# Reading a minibinder interface on Omp10

The surface this binder covers on Omp10, an outer membrane lipoprotein from *Mesorhizobium*, is a stretch of β-strands and adjoining loops, where a few hydrophobic side chains lie among polar and charged ones. The binder is a 64-residue miniprotein with three helices. Nothing here comes from a binding experiment: every structure and every effect is a prediction.

The target sequence, possibly one domain of the protein: MTIARKLLSAAAAASLLAAAACTTTGPSEPPAAAAPKGVEGNWIDGTGQAVSTFSSGKYTTVAAQTGEKFAEGTYTMTGATSLEITGTSLIRQTPIHTNCLLVSINQLNCTDAAGKNFVFTRRS

The starting binder: QDISREERRRRMREYIRRAFAKGGDEELVRFFRAAMAFLREDEDREDFREIFEELMRERRRAAA

Backbone model:
């Protein structure tokens, strides 16, 4: 007990320890702060009959009520609010190349390889 | 790499036939509506509708 009091003097100097040690083992801050909630999630096009999903670099489009897959592939962020989709249309049996801009938290403005514009609206 | 419209239609028919193998009539109508909403080119919608209607006629004949 008495020797522990002298260690308290060293522990007073080690108060620097508490601030540093706690921060180095911190959880992955990216999920809380960096999870760019911009594009990840579920999105609808047109009448809401099809759902497009962006998650962890993967892209799919399915029929909303039956789950039939219409397209699949990947996406890459090309800027802070822009992305590029590369994949395959299973209905057309052809490649997909689409560029989108996140113009609000709930809206993507997209242009396909043919130059046609369309809009994704966030479903969730 | 490039495929003809005829080859594209043949592959599209195979794709649609898979939906016919597993869906009931109400599910097939929903599938059709969703596909028409997904397809943005008139040619693709025309081809899809034509093939879907052909397969529906075959389905009705097989049920008769």
């Amino acid at each position: 007990m008495t020797i522990a009091r002298k260690l308290l003097s060293a522990a007073a100097a080690a108060s620097l320890l508490a601030a540093a040690a706690c921060t180095t083992t911190g959880p992955s801050e990216p999920p809380a702060a960096a999870a760019p909630k911009g594009v990840e999630g579920n999105w609808i096009d047109g009448t809401g009959q099809a759902v497009s999903t962006f998650s962890s670099g993967k892209y799919t489009t399915v029929a909303a009520q039956t789950g039939e897959k219409f397209a699949e592939g990947t996406y890459t962020m090309t800027g802070a609010t822009s992305l590029e989709i590369t994949g395959t249309s299973l209905i057309r049996q052809t490649p997909i190349h689409t560029n989108c801009l996140l113009v609000s938290i709930n809206q993507l403005n997209c242009t396909d390889a043919a130059g046609k514009n369309f809009v994704f609206t966030r479903r969730s | 790499q490039d495929i003809s419209r005829e080859e594209r239609r043949r592959r599209m028919r195979e794709y649609i036939r898979r939906a016919f193998a597993k869906g009931g009539d109400e599910e097939l109508v929903r599938f059709f509506r969703a596909a028409m909403a997904f397809l943005r080119e008139d040619e693709d919608r025309e081809d899809f509708r034509e093939i879907f209607e052909e397969l529906m006629r075959e389905r009705r004949r097989a049920a008769a």

At the outset, binder helix 1 runs along the target from Leu90 to Thr94 and reaches Glu68 and Lys69. Helix 2 lies across the target's Phe70, the loop after it extends to Asp112 and Phe118, and helix 3 meets Ile91 and Arg92. Each variant is made from the best design so far and compared with it.

## F20W

Phe20, in binder helix 1, has no steady contact with the target. Swapping it for tryptophan leaves predicted binding about the same, so the starting design stays. The larger ring finds no lasting partner either, and although the neighbouring Ala19 now touches the target's Glu68, that brings no evident benefit.

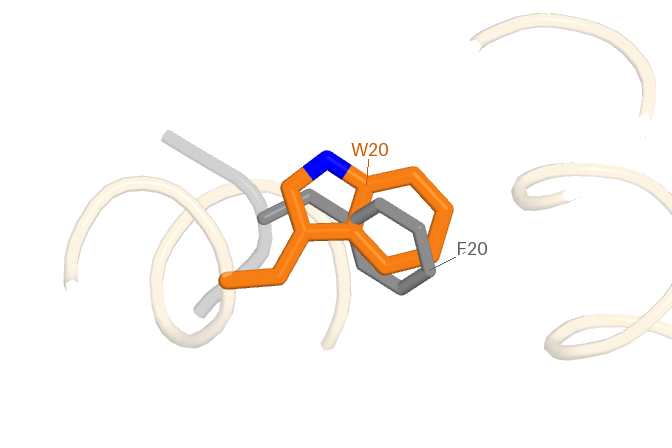
F20W is shown with the old side chain in gray and the new in orange; target residues, blue in other close-ups, are too distant to appear. Dashes in these pictures mark polar contacts in a single prediction; the description keeps to bonds found in a majority of the models.

## F38H

Phe38, at the end of binder helix 2, rests against the target's Thr61, Phe70, Ala71 and Ile91. With histidine here the variant ranks better and becomes the best design so far.

His38 keeps Thr61 and Phe70 but lets go of Ala71 and Ile91, while the binder's Glu41 gains contact with the target's Lys116. A smaller, more polar ring may suit a spot beside a threonine, though the contacts alone do not explain the gain.

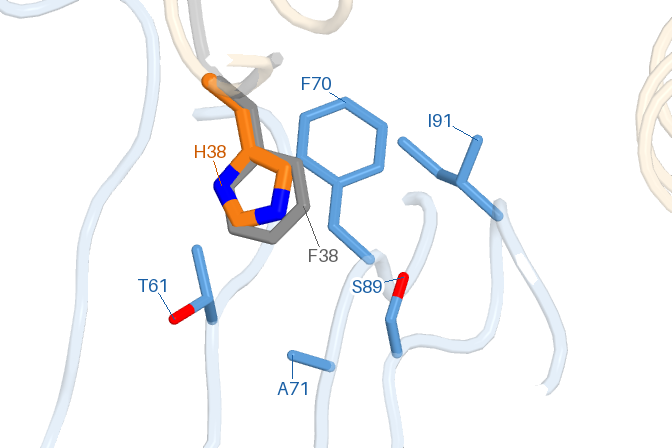
F38H is shown among target residues Thr61, Phe70, Ala71, Ser89 and Ile91.

## F20W with His38

The swap at binder position 20 returns with His38 in place, and Phe20 still has no stable target partner. This time predicted binding is weaker, and phenylalanine stays. As before, Trp20 remains off the target while the binder's Ala19 meets the target's Glu68, so the contacts offer no reason for the different outcome.

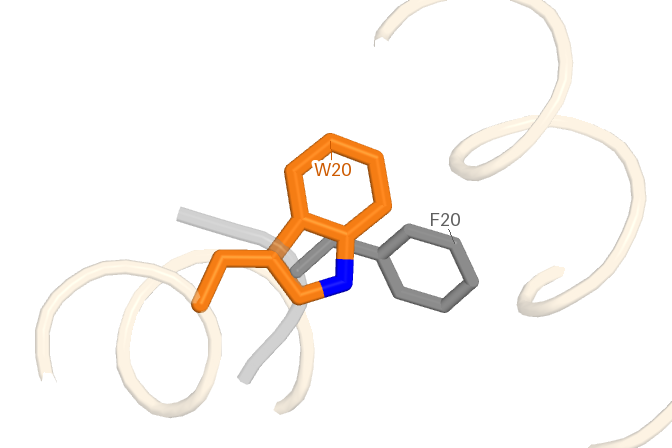
F20W is shown with no target residue near enough to draw.

## E27I

Glu27 in binder helix 2 only grazes the target's Thr66. Isoleucine makes no appreciable difference to predicted binding and is not kept. Ile27 does settle against Thr66, but a little extra packing on a polar loop residue seems to be worth little.

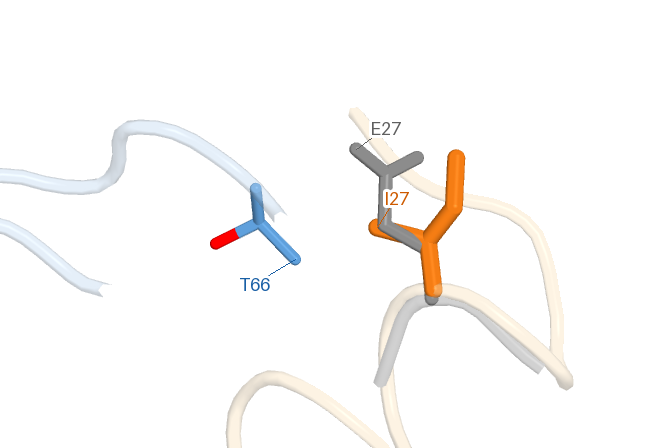
E27I is shown beside the target's Thr66.

## Y15V

Tyr15, in binder helix 1, hydrogen-bonds to the backbone of the target's Lys69 and lies against Leu90 and Ile91. The valine variant ranks far worse and is dropped.

It cannot be placed on the target with confidence, so there are no new contacts to read. Valine is short and has no hydroxyl, and it probably cannot bridge the two target loops as tyrosine does.

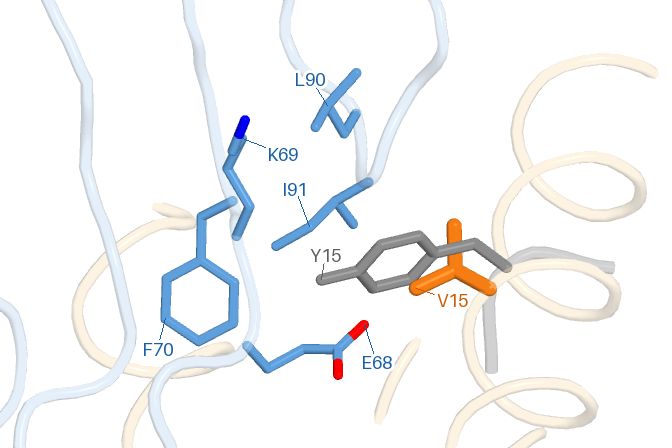
Y15V is overlaid on the earlier design's pose, with target residues Glu68, Lys69, Phe70, Leu90 and Ile91.

## R11F

One turn earlier in helix 1, the binder's Arg11 leans on the target's Gln93 and hydrogen-bonds to its backbone. Predicted binding is essentially unchanged with phenylalanine, so the swap is not adopted.

Phe11 still touches Gln93 but cannot make the hydrogen bond, and the binder's Arg40 loses its salt bridge to the target's Asp112. Neither interaction appears essential in this setting.

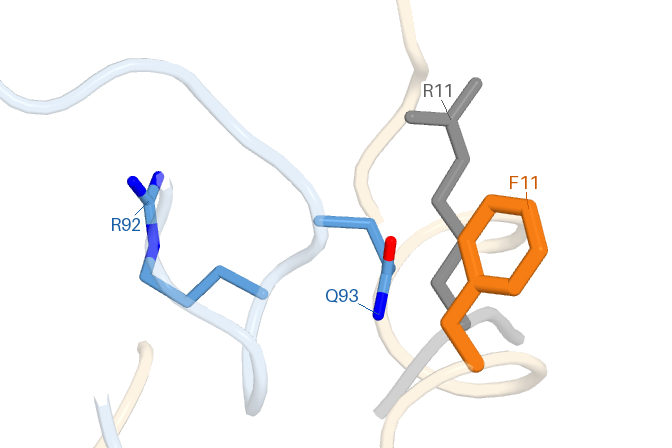
R11F is shown next to the target's Arg92 and Gln93.

## F31L

Phe31, midway along binder helix 2, contacts the target's Glu68 and Phe70. Leucine is predicted to improve binding, and it is carried forward with His38.

Leu31 keeps the same partners. Elsewhere, the binder's Arg11 gains a hydrogen bond from its own backbone to the target's Gln93, and Arg40 gains a salt bridge to the target's Asp45, while binder Ala37 leaves target Thr47. My inference is that the smaller hydrophobic side chain lets the binder seat itself a little differently while still covering Phe70.

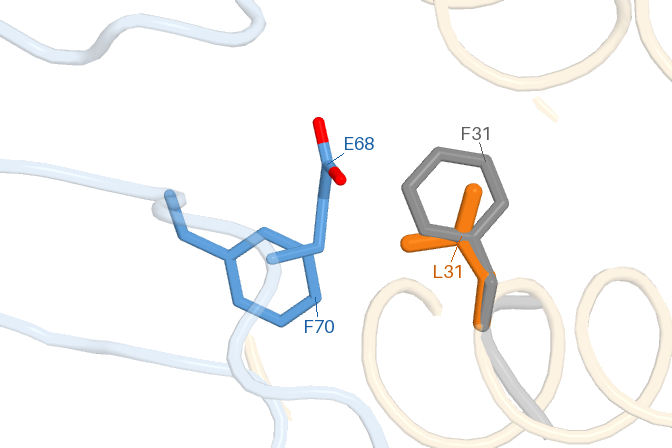
F31L is shown against the target's Glu68 and Phe70.

## F20W with Leu31 and His38

Tryptophan now replaces the binder's Phe20 in the F31L/F38H design, where that position again lacks any steady target contact. The variant underperforms by a wide margin in silico and is discarded.

Trp20 makes no lasting contact, but helix 2 changes its grip: binder Arg33 meets target Gln49, and binder Arg30 loses its hydrogen bond to target Gln65. The bulky indole may disturb how the binder's helices fit together, at a cost that depends on the surrounding sequence. The contact changes seem too modest to explain so large a drop.

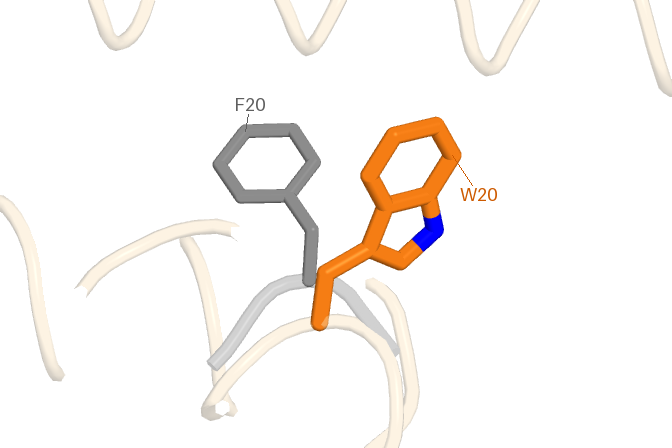
F20W is shown in close-up, with no target residue in range.

## H38F

The binder's His38 touches the target's Thr61 and Phe70, and this swap restores the original phenylalanine with Leu31 now present. The two designs rank about equally, so histidine stays.

Phe38 regains the target's Ala71 and Ile91; binder Gln1 also reaches target Pro95, and binder Tyr15 reaches target Phe70. These added contacts bring no predicted gain. Histidine's earlier advantage evidently depends on context, perhaps because trimming either position 31 or position 38 relieves the same crowding around Phe70.

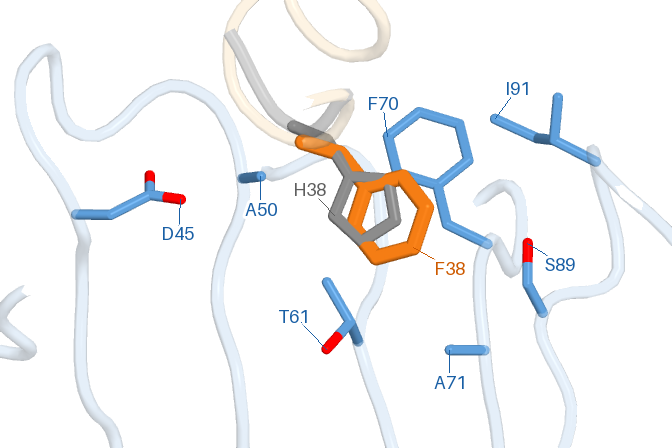
H38F is shown with nearby target residues, including Thr61, Phe70, Ala71 and Ile91.

## Y15N

The binder's Tyr15 still links the target's Lys69 backbone with Leu90 and Ile91. Replacing it with asparagine sharply reduces predicted binding, and tyrosine is retained.

Once more, no reliable binding pose emerges. Asparagine can form hydrogen bonds but lacks the ring's length and surface. Since a small polar residue and a small hydrophobic one both fare badly, the position probably needs tyrosine's reach and bulk, though neither swap isolates the role of the hydroxyl.

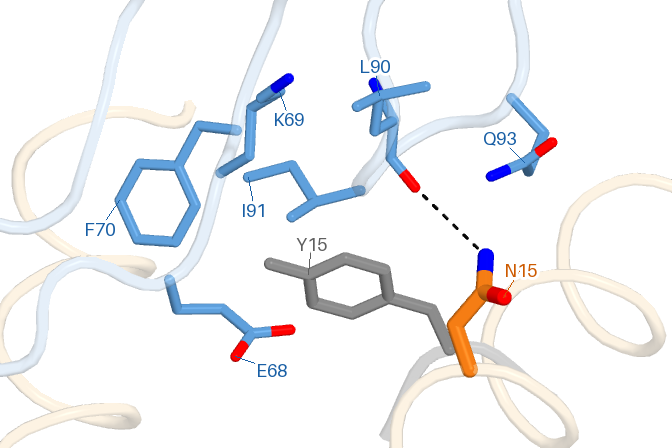
Y15N is shown with target residues Glu68, Lys69, Phe70, Leu90, Ile91 and Gln93.

## R11N

The binder's Arg11 is at this point engaged only with the target's Gln93, through packing and hydrogen bonds. The asparagine variant outperforms it in silico, making R11N/F31L/F38H the best design so far.

Asn11 hydrogen-bonds to the backbone of the target's Arg92 and touches both Arg92 and Gln93. Next door, binder Met12 forms a backbone-to-backbone hydrogen bond with target Ile91, while binder Gln1 and Tyr15 pick up target Pro95 and Phe70, respectively. A short polar side chain plausibly draws helix 1 closer to this loop, in a way that long arginine and nonpolar phenylalanine do not.

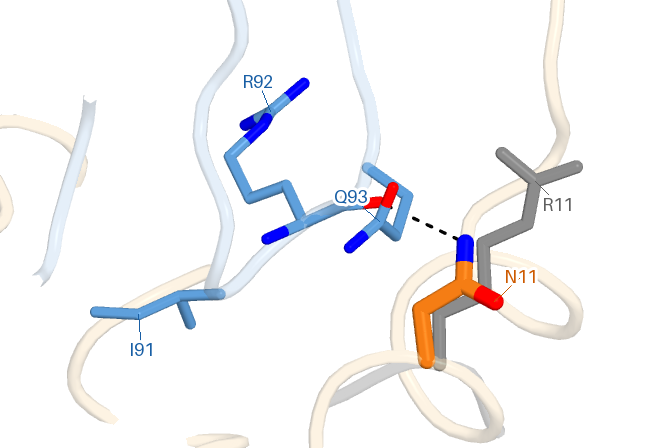
R11N is shown alongside the target's Ile91, Arg92 and Gln93.

## V29E

Val29 belongs to binder helix 2 but has no persistent contact with the target. Glutamate leaves the ranking much as it was and is not taken forward. Glu29 also stays clear of the target, which probably explains why the charge is tolerated. Binder Gln1 slips off target Pro95 at no apparent cost.

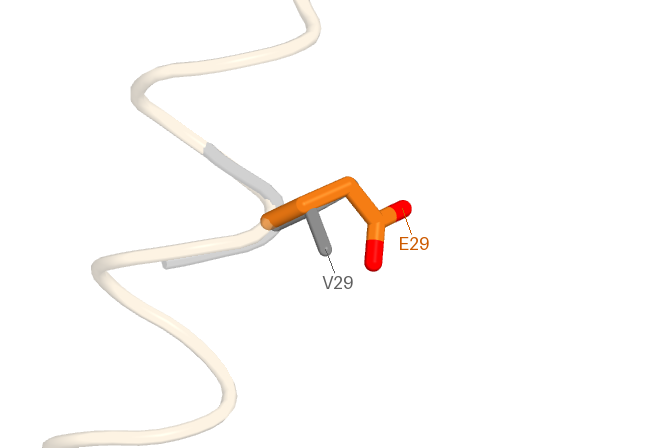
V29E is shown without target residues, as none lies close enough.

## R40A

Arg40, in the binder loop after helix 2, forms a salt bridge with the target's Asp45, rests on Phe118 and hydrogen-bonds through its backbone to Lys116. Alanine is predicted to impair binding, and the swap is rejected.

Ala40 keeps only the backbone bond. Binder His38 also loses target Thr61, and binder Gln1 loses target Pro95. The likeliest cause of the decline is the removal of both the positive charge and the long side chain that covers Phe118.

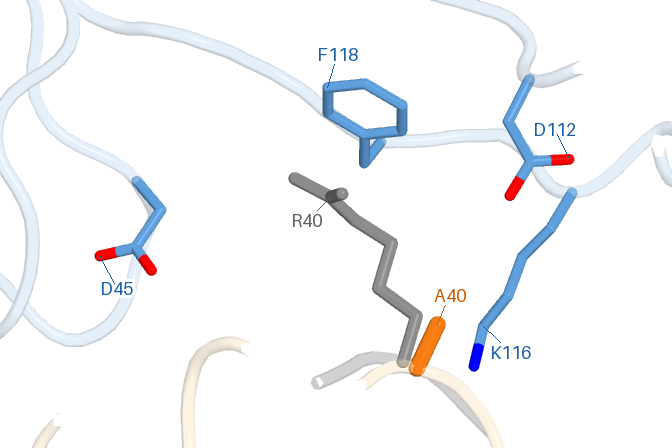
R40A is shown with the target's Asp45, Asp112, Lys116 and Phe118.

## R40K

Lysine is next to replace the binder's Arg40, with its contacts to the target's Asp45, Lys116 and Phe118. Predicted binding holds about level, and arginine remains.

Lys40 preserves the Asp45 salt bridge and the Phe118 contact but loses the backbone bond to Lys116, the reverse of alanine. Together the two variants suggest that a long, positively charged side chain matters more than that bond.

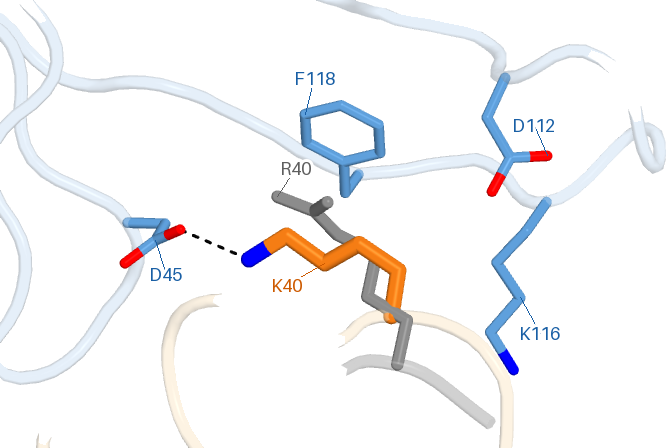
R40K is shown amid target residues Asp45, Asp112, Lys116 and Phe118.

## A34T

Ala34 in binder helix 2 nestles among the target's Gln49, Ala63 and Phe70, and its backbone hydrogen-bonds to Gln49. Threonine ranks worse, so alanine stays.

Thr34 adds contact with the target's Ala50 but loses the hydrogen bond. Binder His38 parts from target Thr61, although binder Arg40 gains a salt bridge to target Asp112. The space probably suits only a small residue, and a β-branched side chain is also less comfortable in a helix.

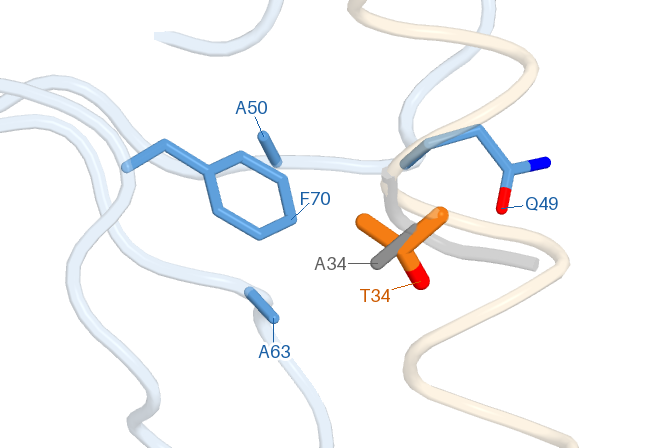
A34T is shown among the target's Gln49, Ala50, Ala63 and Phe70.

## R30I

Arg30, in binder helix 2, lies along the target's Gln65 and hydrogen-bonds to it. With isoleucine, predicted binding is about unchanged, and the swap is left behind. Ile30 gives up the hydrogen bond but touches both Gln65 and Thr66. Either the extra packing compensates or the bond contributes little.

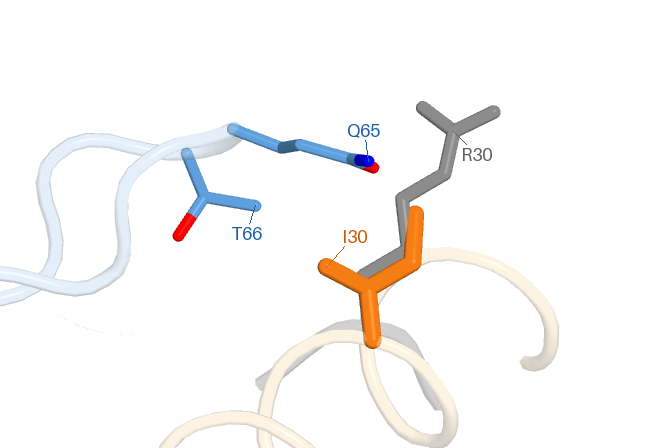
R30I is shown near the target's Gln65 and Thr66.

## E27Q

In the best design so far, the binder's Glu27 sits against the target's Thr66. Glutamine ranks about the same and is not kept. Gln27 holds the same contact without the charge, which, together with the earlier isoleucine result, suggests that this position is undemanding.

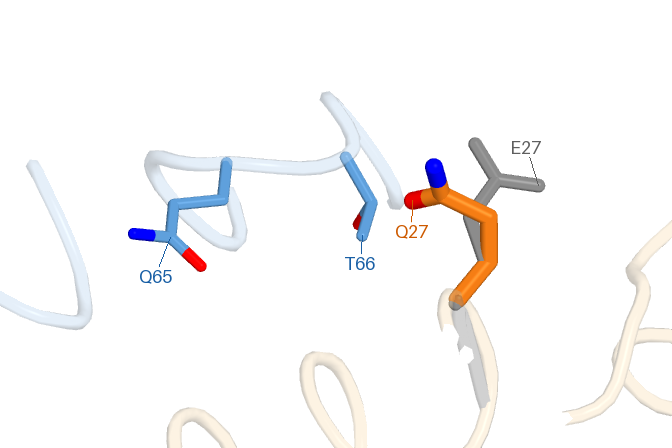
E27Q is shown beside target residues Gln65 and Thr66.

## F48L

Phe48 reaches from binder helix 3 to the target's Ile91. Predicted binding is far weaker with leucine, so phenylalanine is retained.

Leu48 has no steady hold on the target. In the binder's loop, Leu39 gains contact with target Arg92, and Arg40 loses its backbone bond to target Lys116. Leucine seems too short to complete the hydrophobic cluster around Ile91, and the aromatic ring may also brace the binder's own loop.

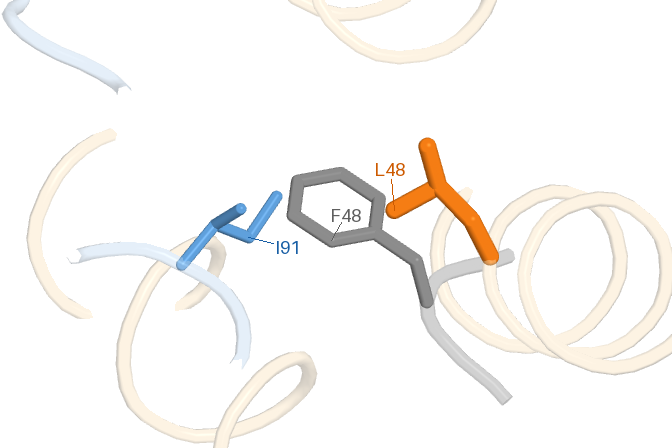
F48L is shown with the target's Ile91.

## R8P

Arg8, early in binder helix 1, touches the target's Thr94 and sits near the like charge of its Arg92. Proline produces no clear change in predicted binding and is not adopted.

Pro8 contacts both Arg92 and Thr94; binder Met12 also gains Arg92, while binder Ile3 loses Thr94. Relief of charge repulsion may be offset by proline's strain on the helix, or neither may matter much here.

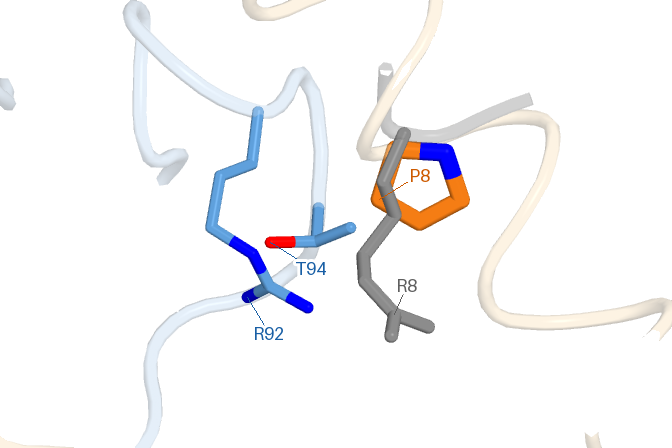
R8P is shown next to the target's Arg92 and Thr94.

## R11N/F31L/F38H

The best design overall carries R11N/F31L/F38H. It ranks far better than the starting binder, and its interface is predicted with confidence.

Its sequence: QDISREERRRNMREYIRRAFAKGGDEELVRLFRAAMAHLREDEDREDFREIFEELMRERRRAAA

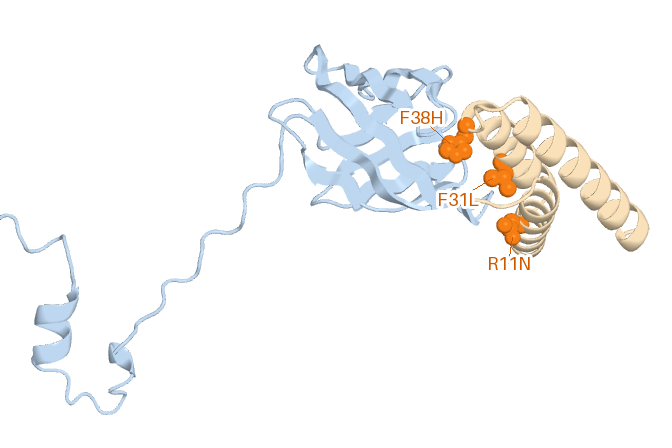
The final complex is shown with the target in pale blue, the binder in pale orange and the side chains that differ from the start as orange spheres.

## What this surface wants from a binder

The predictions favor a binder that encloses the target's Ile91 and covers its Phe70. The binder's Met12, Tyr15, Leu39 and Phe48 surround Ile91, and the aromatic residues at 15 and 48 are the ones to preserve, since every smaller replacement tried is very costly. Over Phe70, modest size is favored: leucine at binder position 31, alanine at 34 and a ring at 38, where histidine and phenylalanine do about equally well once Leu31 is present.

Around that hydrophobic centre, the predictions favor a short hydrogen-bonding residue, asparagine, at binder position 11 to meet the backbone of the target's Arg92. At binder position 40 they favor arginine or lysine, which can reach the target's Asp45 and Phe118.

Binder positions 8, 27, 29 and 30 tolerate the swaps tried but gain nothing from them. The changes to avoid, on these predictions, are shrinking Tyr15 or Phe48, stripping the side chain from position 40, crowding position 34 with threonine, and placing tryptophan at position 20, which can weaken predicted binding without any steady contact with the target.